# Reading a Protein Interface: A Minibinder on a Bacterial rRNA Methyltransferase

The target is 16S rRNA (cytosine(1402)-N(4))-methyltransferase from Bacteria; the sequence shown may be a single domain of it.

Target sequence: MSHKVSRHLRIEVATYDRKIRQFVPGYETMLGIASALAAEVKPGHVLDLGSGSGGLSEALLSYPEIGIVELWDIDPEMLEHAQIRLSDYGERTRIELRSFNDPFPACDAITACISLHHVPSLEKKQALYQRAYNALRPGGIFVNADAAVPTHGKEKERLYRYWARHLVASGIPEGRAWQHFEEWAEEDSYFSLTEELAALSAAGFDAHCVWREGPSAVLLGRRL

The binder is a minibinder of 89 residues.

Starting binder sequence: SKRRRMISIILRLIIKRAAKPDSEELIANGVKYLKRKGIDVEDIKEELEKVMKRASKGMSKSKAKKVAKKIRKIIDDVFDDDDDDDDDD

Modelled complex:
């Protein structure tokens, strides 16, 4: 298993927070919406998949209603940063060197931010959503905050033009923006909003898109 | 120190992971990260013994032995095997 996050983004982990805001349209809003949705169910145990340096986990921990946040990532450098970032939260954090392909513990909410686009097919993504459904206690929720972009066609083109404008506005020359998209495509798999919602529904979730900005989306699955 | 804190953080993650099945690749990734940061094998092994002492208070003597043996083998493999197969050296 490689250190895909660092290599994919071609950034130093120490600058990850700045770079993710530069690369991802609406990132601050995504964190705010995803963490607020999770907090609504007052979860004793949240599982944060592909947690990176702990940005979403930190937002989750700002809610006293949330008990424990368990962070999973395969990148030991990211988890080192998360450990340092979250050190003041003590026993409310549980940081694990684990893949989202590992069996999920029973929990009350599952969150993912800018991580599940590494699942390489819609079939495998639906299987992951099924495992998440089965791991969540009744009344639990699943939140996926990530890009949702069709694999081809005019809507894909429109969303990538929006994305390029975001990168340019954040200081990346346009040619470099398109180079980034090509580099990311080597390891990233995006699916349309319609396909993502259908995969969540097929897993048993009451599925919703609760926010969208260009390619960025926050998807909510409720286990009723 | 900052360097020692980094080694300790990574080794605690590795030890916790090693107690579970199918852990070898993730443990190796942790060891490779320490190697890339310029940590030599002797410092890793020294700190592993310290961290294992504290961690073994929460596991059986037999399990602690198996975990330590698994991790030491992977450390040796990583430091004997310089290769990243996708490296274009």
């Amino acid at each position: 298993m490689s250190h895909k996050v660092s290599r994919h983004l071609r950034i130093e982990v120490a600058t990850y927070d700045r770079k993710i805001r530069q690369f991802v349209p609406g990132y601050e809003t995504m964190l705010g919406i995803a963490s607020a949705l999770a907090a609504e169910v007052k979860p004793g145990h949240v599982l944060d998949l592909g947690s990176g340096s702990g940005g979403l986990s930190e937002a989750l921990l700002s809610y006293p209603e949330i008990g424990i946040v368990e962070l999973w990532d395969i990148d030991p450098e990211m988890l080192e940063h998360a450990q340092i970032r979250l050190s003041d939260y003590g026993e409310r954090t549980r940081i694990e060197l684990r893949s989202f392909n590992d069996p999920f513990p029973a929990c009350d909410a599952i969150t993912a931010c800018i991580s599940l686009h590494h699942v390489p097919s819609l079939e495998k993504k639906q299987a992951l959503y099924q495992r998440a459904y089965n791991a969540l206690r009744p009344g639990g929720i699943f939140v996926n905050a990530d890009a949702a972009v069709p694999t081809h066609g005019k809507e894909k083109e429109r969303l990538y033009r929006y994305w390029a404008r975001h990168l340019v506005a954040s200081g990346i020359p346009e040619g470099r923006a398109w180079q980034h998209f090509e580099e990311w495509a080597e390891e990233d798999s995006y699916f349309s909003l319609t396909e993502e919602l259908a995969a969540l529904s097929a897993a048993g979730f009451d599925a919703h898109c609760v926010w969208r900005e260009g390619p960025s989306a926050v998807l909510l699955g409720r286990r009723l | 120190s900052k360097r020692r804190r980094m080694i300790s953080i990574i080794l605690r993650l590795i030890i916790k992971r090693a107690a579970k099945p199918d852990s070898e690749e993730l443990i190796a990734n942790g060891v490779k990260y320490l190697k890339r940061k310029g940590i030599d094998v002797e410092d890793i092994k020294e700190e592993l013994e310290k961290v294992m002492k504290r961690a073994s208070k929460g596991m059986s003597k037999s399990k602690a032995k198996k975990v330590a043996k698994k991790i030491r083998k992977i450390i040796d493999d990583v430091f004997d095997d310089d290769d990243d197969d996708d490296d274009d050296d």

The site combined greasy and charged surface. On the target, a helix offered Pro76, Glu77, Leu79, Glu80 and Gln83, a neighboring strand offered Ile95, Glu96, Leu97 and Arg98, and loops added Ile74 and Asp102. The binder met this surface with two helices. Helix 1 supplied Met6, Ile9, Ile10, Leu13, Lys16 and Arg17; helix 2 supplied Leu26 and Tyr33.

Structures and binding outcomes here are all computed predictions; nothing was measured. Each variant was compared with the current lead, meaning the best design so far, and replaced it only if predicted to bind better.

## 1. Arg17Gln

Arg17 lies on helix 1 of the binder. Its side chain hydrogen-bonded to the backbone of the target's Leu97 and formed a salt bridge with the target's Asp102, although it also sat near the like-charged Arg98. Our calculations indicated that Arg17Gln strongly disfavored complex formation with the target. The model gave no reliable placement for Gln17. A likely contributor is that glutamine is uncharged and cannot form an ion pair with Asp102.

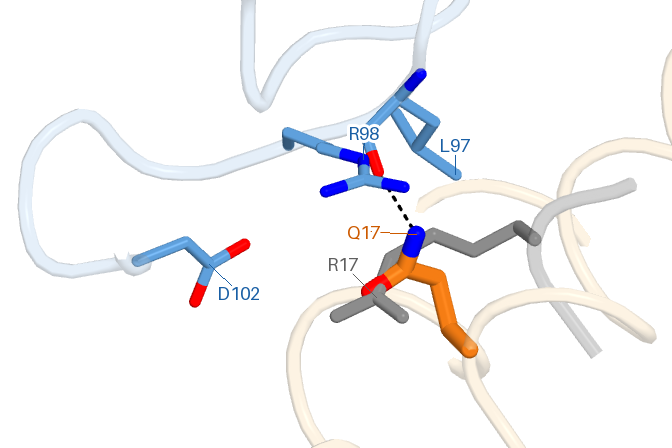
Close-up of Arg17Gln, with the old side chain in gray, the new one in orange and the target's Leu97, Arg98 and Asp102 in blue. Only one of the repeated predictions is pictured each time, with dashes for its possible hydrogen bonds; some don't hold up in repeat predictions, and the text doesn't count them.

## 2. Leu26Lys

Leu26, on helix 2 of the binder, rested against the target's Ile74, Leu97 and Arg98. Scoring Leu26Lys suggested much poorer predicted binding to the target. No trustworthy position emerged for Lys26. The probable reason is that the change put a positive charge into a largely greasy contact, close to the target's own positive Arg98.

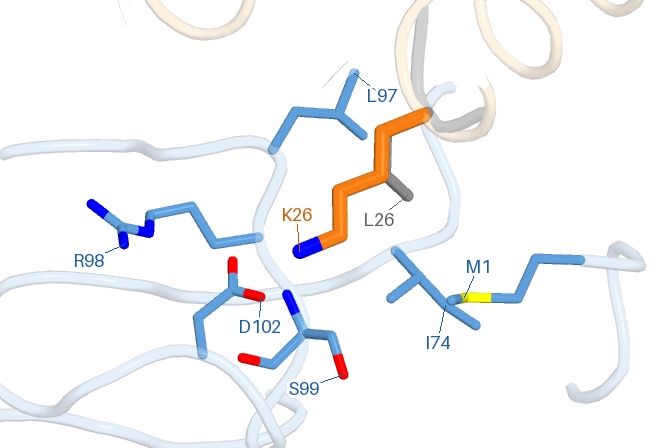
Close-up of Leu26Lys, laid onto the earlier design's pose, with the target's Met1, Ile74, Leu97, Arg98, Ser99 and Asp102.

## 3. Asn29Arg

Asn29, one turn along helix 2 from Leu26, only grazed the target's Ile74 and Pro76. In the computation, Asn29Arg appeared beneficial to binding, and the variant became the current lead. Arg29 now made firm contact with Pro76. Arginine's longer side chain plausibly covers more of this surface than asparagine's could.

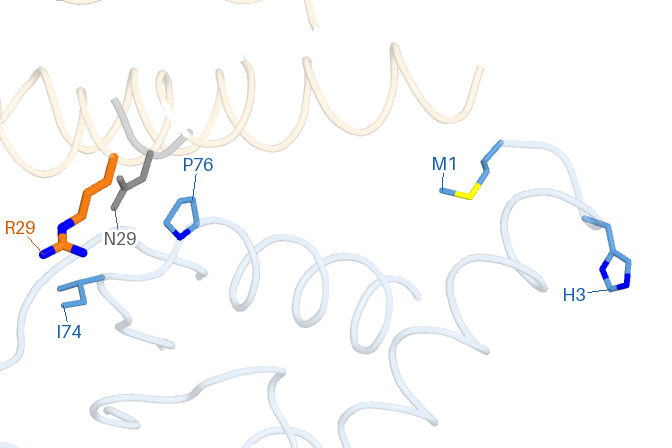
Close-up of Asn29Arg, with the target's Met1, His3, Ile74 and Pro76.

## 4. Lys2Arg + Arg17Gln + Leu26Met + Tyr33Thr

In the current lead, Lys2, near the start of helix 1, had no steady contact with the target. Arg17 and Leu26 held the places already described. Tyr33, on helix 2, lay against the target's Pro76, Glu77 and Glu80 and hydrogen-bonded to Glu80. Introducing the four changes was predicted to lower binding to the target by a large margin.

Arg2 still touched nothing steadily. Gln17 hydrogen-bonded to Glu96 and to the backbone of Leu97, but the salt bridge with Asp102 was gone. Met26 kept Ile74 and Leu97 and lost Arg98, while Thr33 kept only Pro76. The binder's Arg36 and Lys37 gained salt bridges with the target's Glu77, and its Lys20 lost its contact with Arg98. The smaller threonine and the missing ion pair may both have contributed, but the changes came together and cannot be ranked.

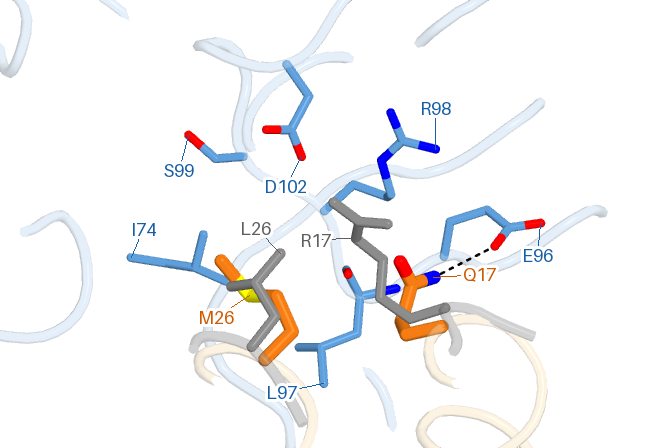
Close-up of Arg17Gln and Leu26Met, with the target's Ile74, Glu96, Leu97, Arg98, Ser99 and Asp102.

## 5. Leu13Glu

A change was made to the binder: Leu13Glu. Leu13, midway along helix 1, packed against the target's Leu79 and Ile95. The predicted outcome for binding was a large decline. Glu13 could not be placed with confidence. The likely reason is that a charged side chain is a poor partner for two greasy ones.

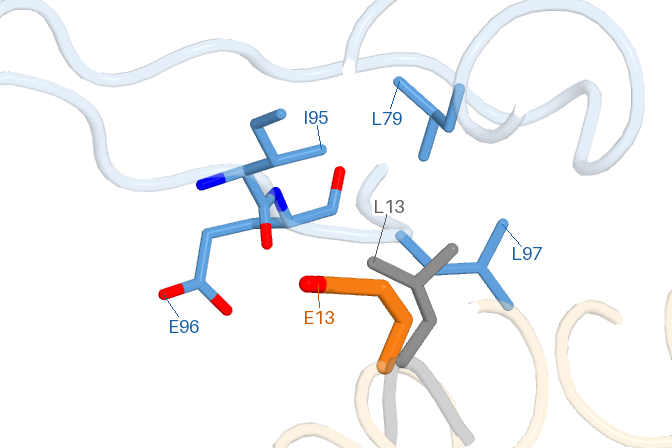
Close-up of Leu13Glu, laid onto the earlier design's pose, with the target's Leu79, Ile95, Glu96 and Leu97.

## 6. Lys2Arg + Leu13Met + Lys16Leu + Tyr33Phe

The binder was altered at four positions. Lys2 had no steady contact, Leu13 covered the target's Leu79 and Ile95, and Tyr33 contacted Pro76, Glu77 and Glu80, with a hydrogen bond to Glu80. Lys16, on helix 1, formed a salt bridge with the target's Glu96 and hydrogen-bonded to the backbone of Ile95. The modelled grip on the target was greatly loosened, and none of the new residues settled into a dependable position. Leucine cannot pair with Glu96, and phenylalanine lacks the hydroxyl of tyrosine; either loss may have mattered, but this variant cannot separate them.

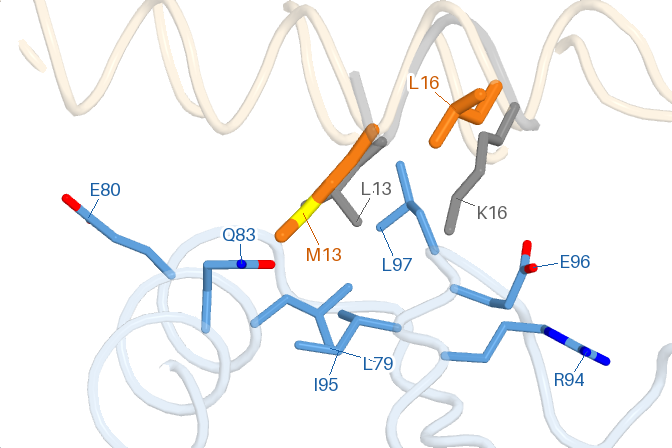
Close-up of Leu13Met and Lys16Leu, with the target's Leu79, Glu80, Gln83, Arg94, Ile95, Glu96 and Leu97.

## 7. Leu26Ile

This variant returned to Leu26, still seated against the target's Ile74, Leu97 and Arg98. Our calculations indicated that Leu26Ile strongly disfavored complex formation with the target. Yet Ile26 touched the same three residues. The losses were elsewhere on the binder: Arg17 gave up its hydrogen bond to the backbone of Leu97, Lys20 its contact with Arg98, and Arg29 its contact with Pro76. Isoleucine is as greasy as leucine but branches differently, so shape may be involved. The contacts alone do not account for so large a drop.

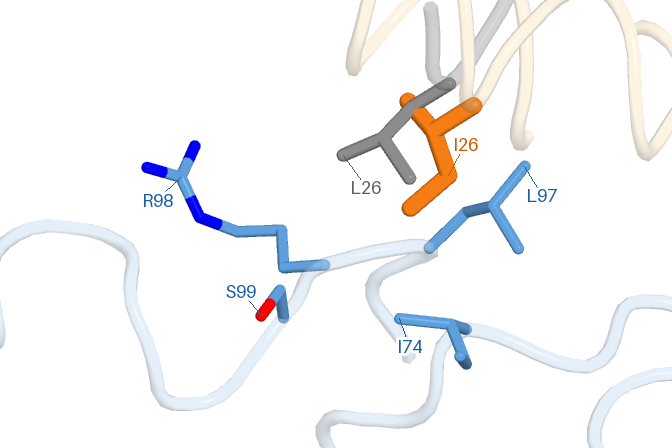
Close-up of Leu26Ile, with the target's Ile74, Leu97, Arg98 and Ser99.

## 8. Arg5Ala + Leu13Ile + Arg29Leu + Tyr33Gln

Arg5, on helix 1, had no steady contact with the target. Leu13 met Leu79 and Ile95, Arg29 met Pro76, and Tyr33 met Pro76, Glu77 and Glu80, hydrogen-bonding to the last. Scoring the combination suggested much poorer predicted binding to the target. No replacement was placed reliably. Glutamine has no aromatic ring to spread over the surface that Tyr33 covered, which may be part of the reason, though the share of each change is unknown.

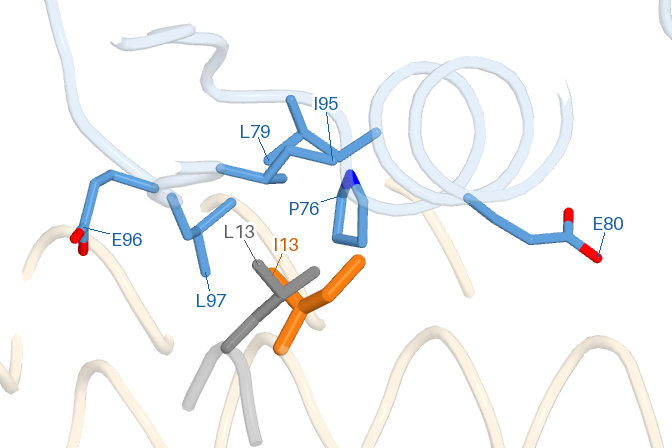
Close-up of Leu13Ile, with the target's Pro76, Leu79, Glu80, Ile95, Glu96 and Leu97.

## 9. Tyr33Asp

Here Tyr33 was changed alone, giving up its contacts with the target's Pro76, Glu77 and Glu80 and its hydrogen bond to Glu80. Tyr33Asp appeared strongly detrimental to binding in the computation. Asp33 had no dependable placement. Repulsion is a likely cause, since the change set a negative charge near two of the target's glutamates.

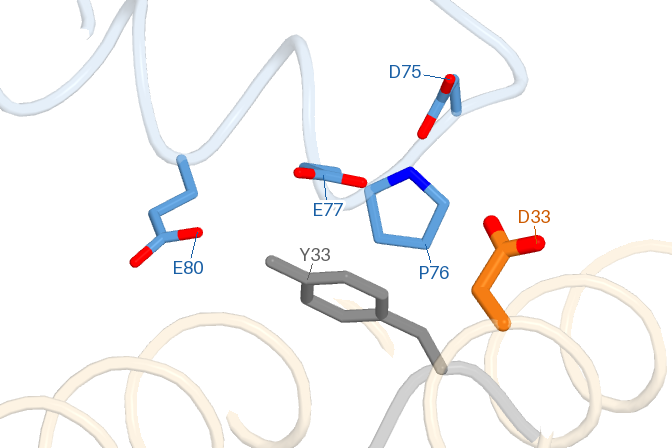
Close-up of Tyr33Asp, with the target's Asp75, Pro76, Glu77 and Glu80.

## 10. Lys2Tyr

Lys2 had no steady contact with the target in the current lead. Introducing Lys2Tyr was predicted to leave binding to the target essentially intact, so the lead stood. Tyr2 did reach the target, lying against His8 and Leu9. An aromatic ring can cover such neighbors, but here the added contact brought no clear predicted gain.

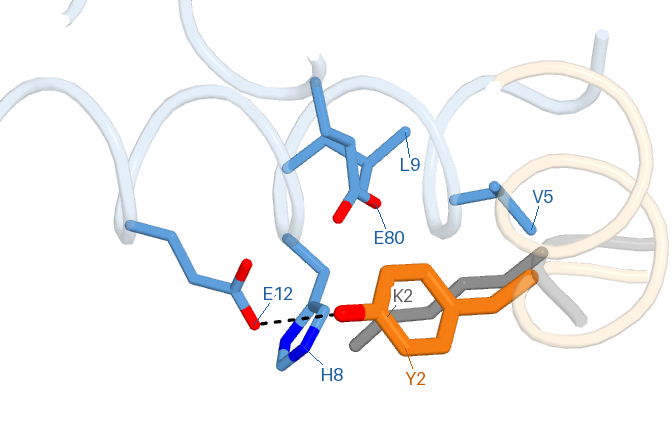
Close-up of Lys2Tyr, with the target's Val5, His8, Leu9, Glu12 and Glu80.

## 11. Lys2Leu + Ile9Phe + Leu26Ile + Arg29Gly

A four-part change was made to the binder. Lys2 touched nothing steadily; Ile9, on helix 1, packed against the target's Glu80 and Gln83; Leu26 met Ile74, Leu97 and Arg98; and Arg29 met Pro76. The predicted outcome for binding was a decline.

Leu2 now touched Val5, and Phe9 spanned Leu79, Glu80, Gln83 and Ile95. Ile26 lost Arg98, and Gly29 only skimmed Pro76. Lys16 and Arg17 lost their hydrogen bonds to the backbones of Ile95 and Leu97. Glycine has no side chain with which to replace arginine's contact, and Leu26Ile had already scored badly alone, so those two changes are plausible, but unproven, sources of the loss.

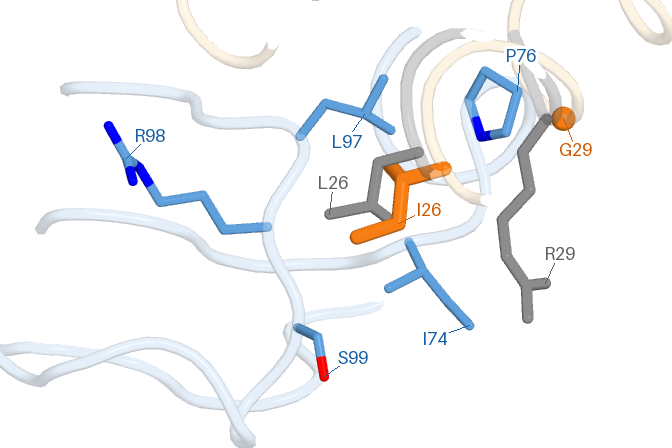
Close-up of Leu26Ile and Arg29Gly, with the target's Ile74, Pro76, Leu97, Arg98 and Ser99.

## 12. Arg17Lys

The binder was altered by Arg17Lys. Arg17 had been packing on the target's Leu97, hydrogen-bonding to that residue's backbone and pairing with Asp102. The modelled grip on the target was thereby greatly loosened, and Lys17 found no reliable position. Lysine keeps the positive charge, so charge alone does not seem to be enough here. Arginine's broader head group, able to form several hydrogen bonds, may be what the site favors.

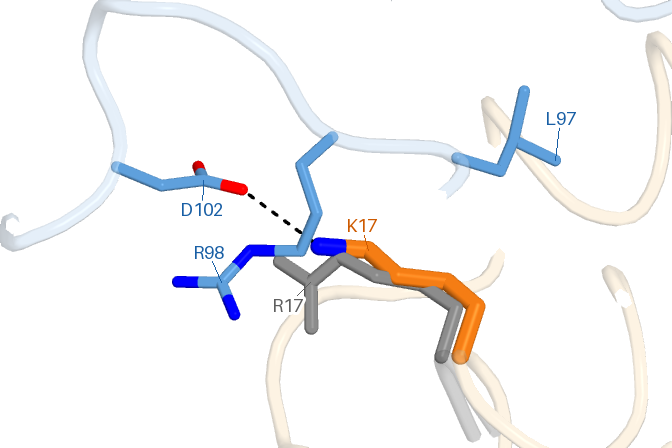
Close-up of Arg17Lys, with the target's Leu97, Arg98 and Asp102.

## 13. Lys2Arg

Lys2 was again the starting point, with no steady contact to the target. Our calculations indicated that Lys2Arg was roughly neutral toward complex formation with the target, and the current lead was kept. Arg2 came to rest against the target's Val5. The change preserved the positive charge, which fits a small effect.

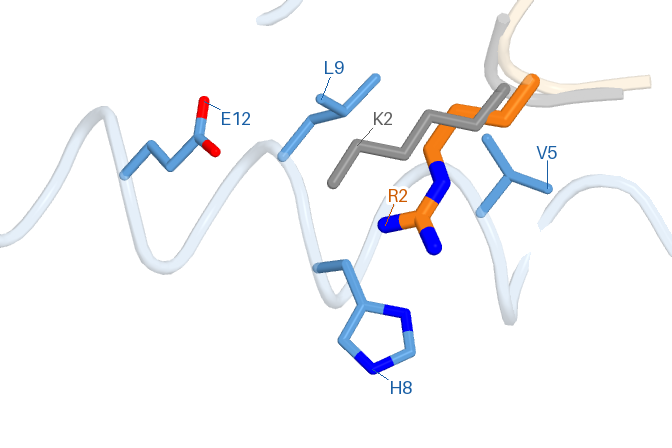
Close-up of Lys2Arg, with the target's Val5, His8, Leu9 and Glu12.

## 14. Arg5Lys + Leu13Val + Leu26Tyr + Tyr33Arg

Arg5 had no steady contact. Leu13 packed on the target's Leu79 and Ile95, Leu26 on Ile74, Leu97 and Arg98, and Tyr33 on Pro76, Glu77 and Glu80, with its hydrogen bond to Glu80. Scoring the combination suggested much poorer predicted binding to the target. None of the four new residues was confidently placed. Valine is smaller than leucine and tyrosine is bulkier, so poorer fit at 13 and 26 is possible, but the changes cannot be told apart.

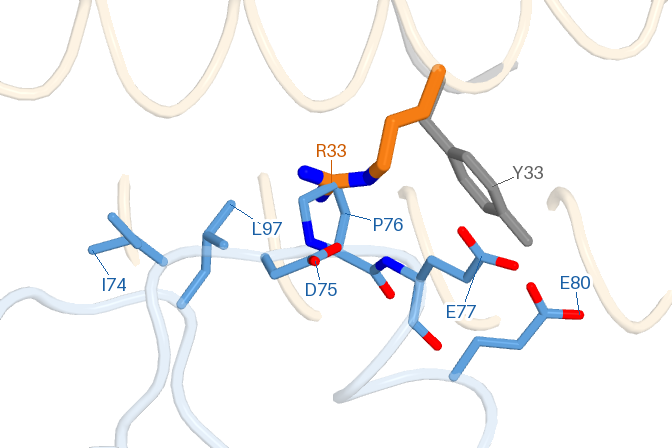
Close-up of Tyr33Arg, laid onto the earlier design's pose, with the target's Ile74, Asp75, Pro76, Glu77, Glu80 and Leu97.

## 15. Tyr33Trp

Tyr33 still contacted the target's Pro76, Glu77 and Glu80 and hydrogen-bonded to Glu80. Tyr33Trp appeared strongly detrimental to binding in the computation. Trp33 was not placed reliably. Tryptophan is aromatic too, so a ring by itself does not seem sufficient; its larger size and lack of a hydroxyl may explain the difference.

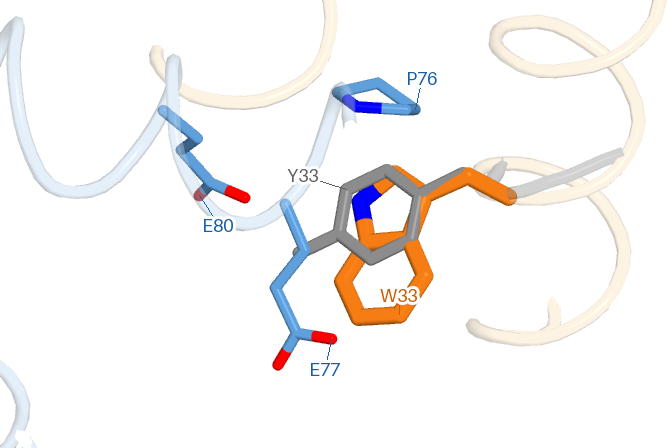
Close-up of Tyr33Trp, laid onto the earlier design's pose, with the target's Pro76, Glu77 and Glu80.

## 16. Ile9Phe

Ile9 packed against the target's Glu80 and Gln83. Introducing Ile9Phe alone was predicted to raise binding to the target, and the variant became the current lead. Phe9 kept both neighbors and added Leu79 and Ile95, while Arg17 lost its hydrogen bond to the backbone of Leu97. The larger, greasy ring probably suits Leu79 and Ile95, enough to outweigh that loss in the prediction.

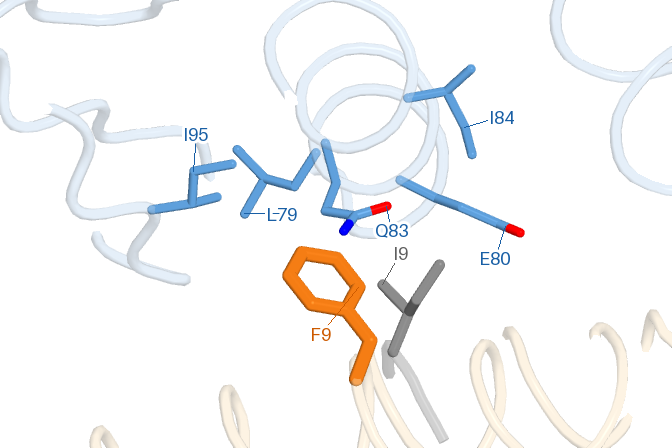
Close-up of Ile9Phe, with the target's Leu79, Glu80, Gln83, Ile84 and Ile95.

## 17. Lys2Asn

A change was made to the binder: Lys2Asn. Lys2 still lacked a steady contact with the target. The predicted outcome for binding was no clear change, and the lead stood. Asn2 packed on the target's Ser2 and hydrogen-bonded to its backbone, while the binder's Lys20 lost its contact with Arg98. A polar side chain suits such a bond, but the gain and the loss may have roughly offset each other.

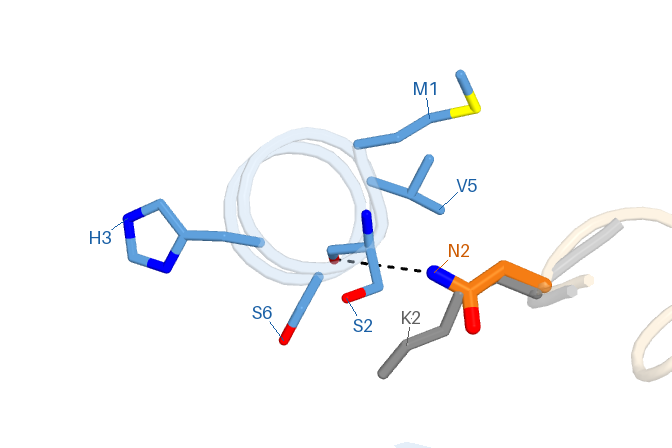
Close-up of Lys2Asn, with the target's Met1, Ser2, His3, Val5 and Ser6.

## 18. Lys2Tyr + Met6Leu + Lys16Arg + Asp87Asn

The binder was altered at four positions. Lys2 had no steady contact, Met6 packed on the target's Glu80, Lys16 packed on and formed a salt bridge with Glu96, and Asp87, in a loop, touched nothing steadily. The modelled grip on the target was thereby tightened, and the variant became the current lead.

Tyr2 packed on Val5 and Leu9 and hydrogen-bonded to Glu80. Leu6 kept Glu80. Arg16 kept its salt bridge and added a hydrogen bond to the backbone of Ile95. Asn87 remained without contact, and Lys20 moved out of reach of the like-charged Arg98. The added hydrogen bonds are a reasonable explanation, but no single change can claim the gain.

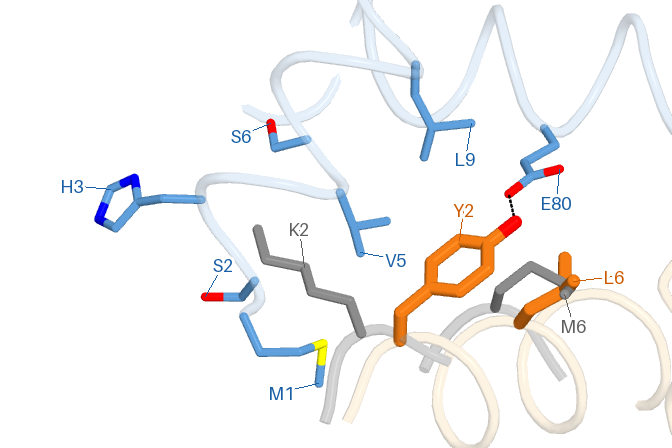
Close-up of Lys2Tyr and Met6Leu, with the target's Met1, Ser2, His3, Val5, Ser6, Leu9 and Glu80.

## The best design

The last variant was the overall best, and its predicted binding was far better than that of the starting design. It carried Lys2Tyr + Met6Leu + Ile9Phe + Lys16Arg + Asn29Arg + Asp87Asn.

Final binder sequence: SYRRRLISFILRLIIRRAAKPDSEELIARGVKYLKRKGIDVEDIKEELEKVMKRASKGMSKSKAKKVAKKIRKIIDDVFDDDDDDDNDD

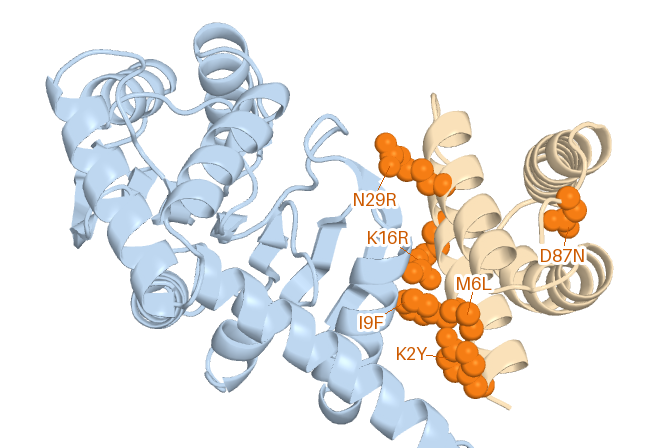
The whole final complex, with the target in pale blue, the binder in pale orange and the side chains that differ from the start shown as orange spheres.

## What this target wants from a binder

The predictions favor a greasy core with polar and charged contacts around it. At 13, they favor leucine against the target's Leu79 and Ile95: glutamate failed alone, while methionine, isoleucine and valine appeared only in losing combinations. At 9, phenylalanine was favored over isoleucine. At 26, leucine is the safest choice, since both lysine and the closely related isoleucine were predicted to be much worse on their own.

Around that core, position 17 favors arginine specifically, facing Asp102; neither glutamine nor lysine sufficed. Position 16 appears to want a positive charge opposite Glu96. Arginine was present in the best design, but its own contribution was never isolated. Position 33 favors tyrosine beside Pro76, Glu77 and Glu80, as aspartate and tryptophan each failed alone. Arginine at 29 was favored over asparagine, with Pro76 as its main contact.

Position 2 looks tolerant: tyrosine, arginine and asparagine were each about neutral alone, and tyrosine's value within the final combination remains uncertain. Leucine at 6 kept methionine's contact with Glu80, but it too was tested only in company.

The predictions advise against a negative charge at 33, near the target's glutamates, a positive charge at 26, near Arg98, and any charge at 13 like the glutamate tried there. They also caution against judging a change by its contacts alone: isoleucine at 26 kept its neighbors and still scored far worse, while new contacts at 2 brought no clear gain by themselves.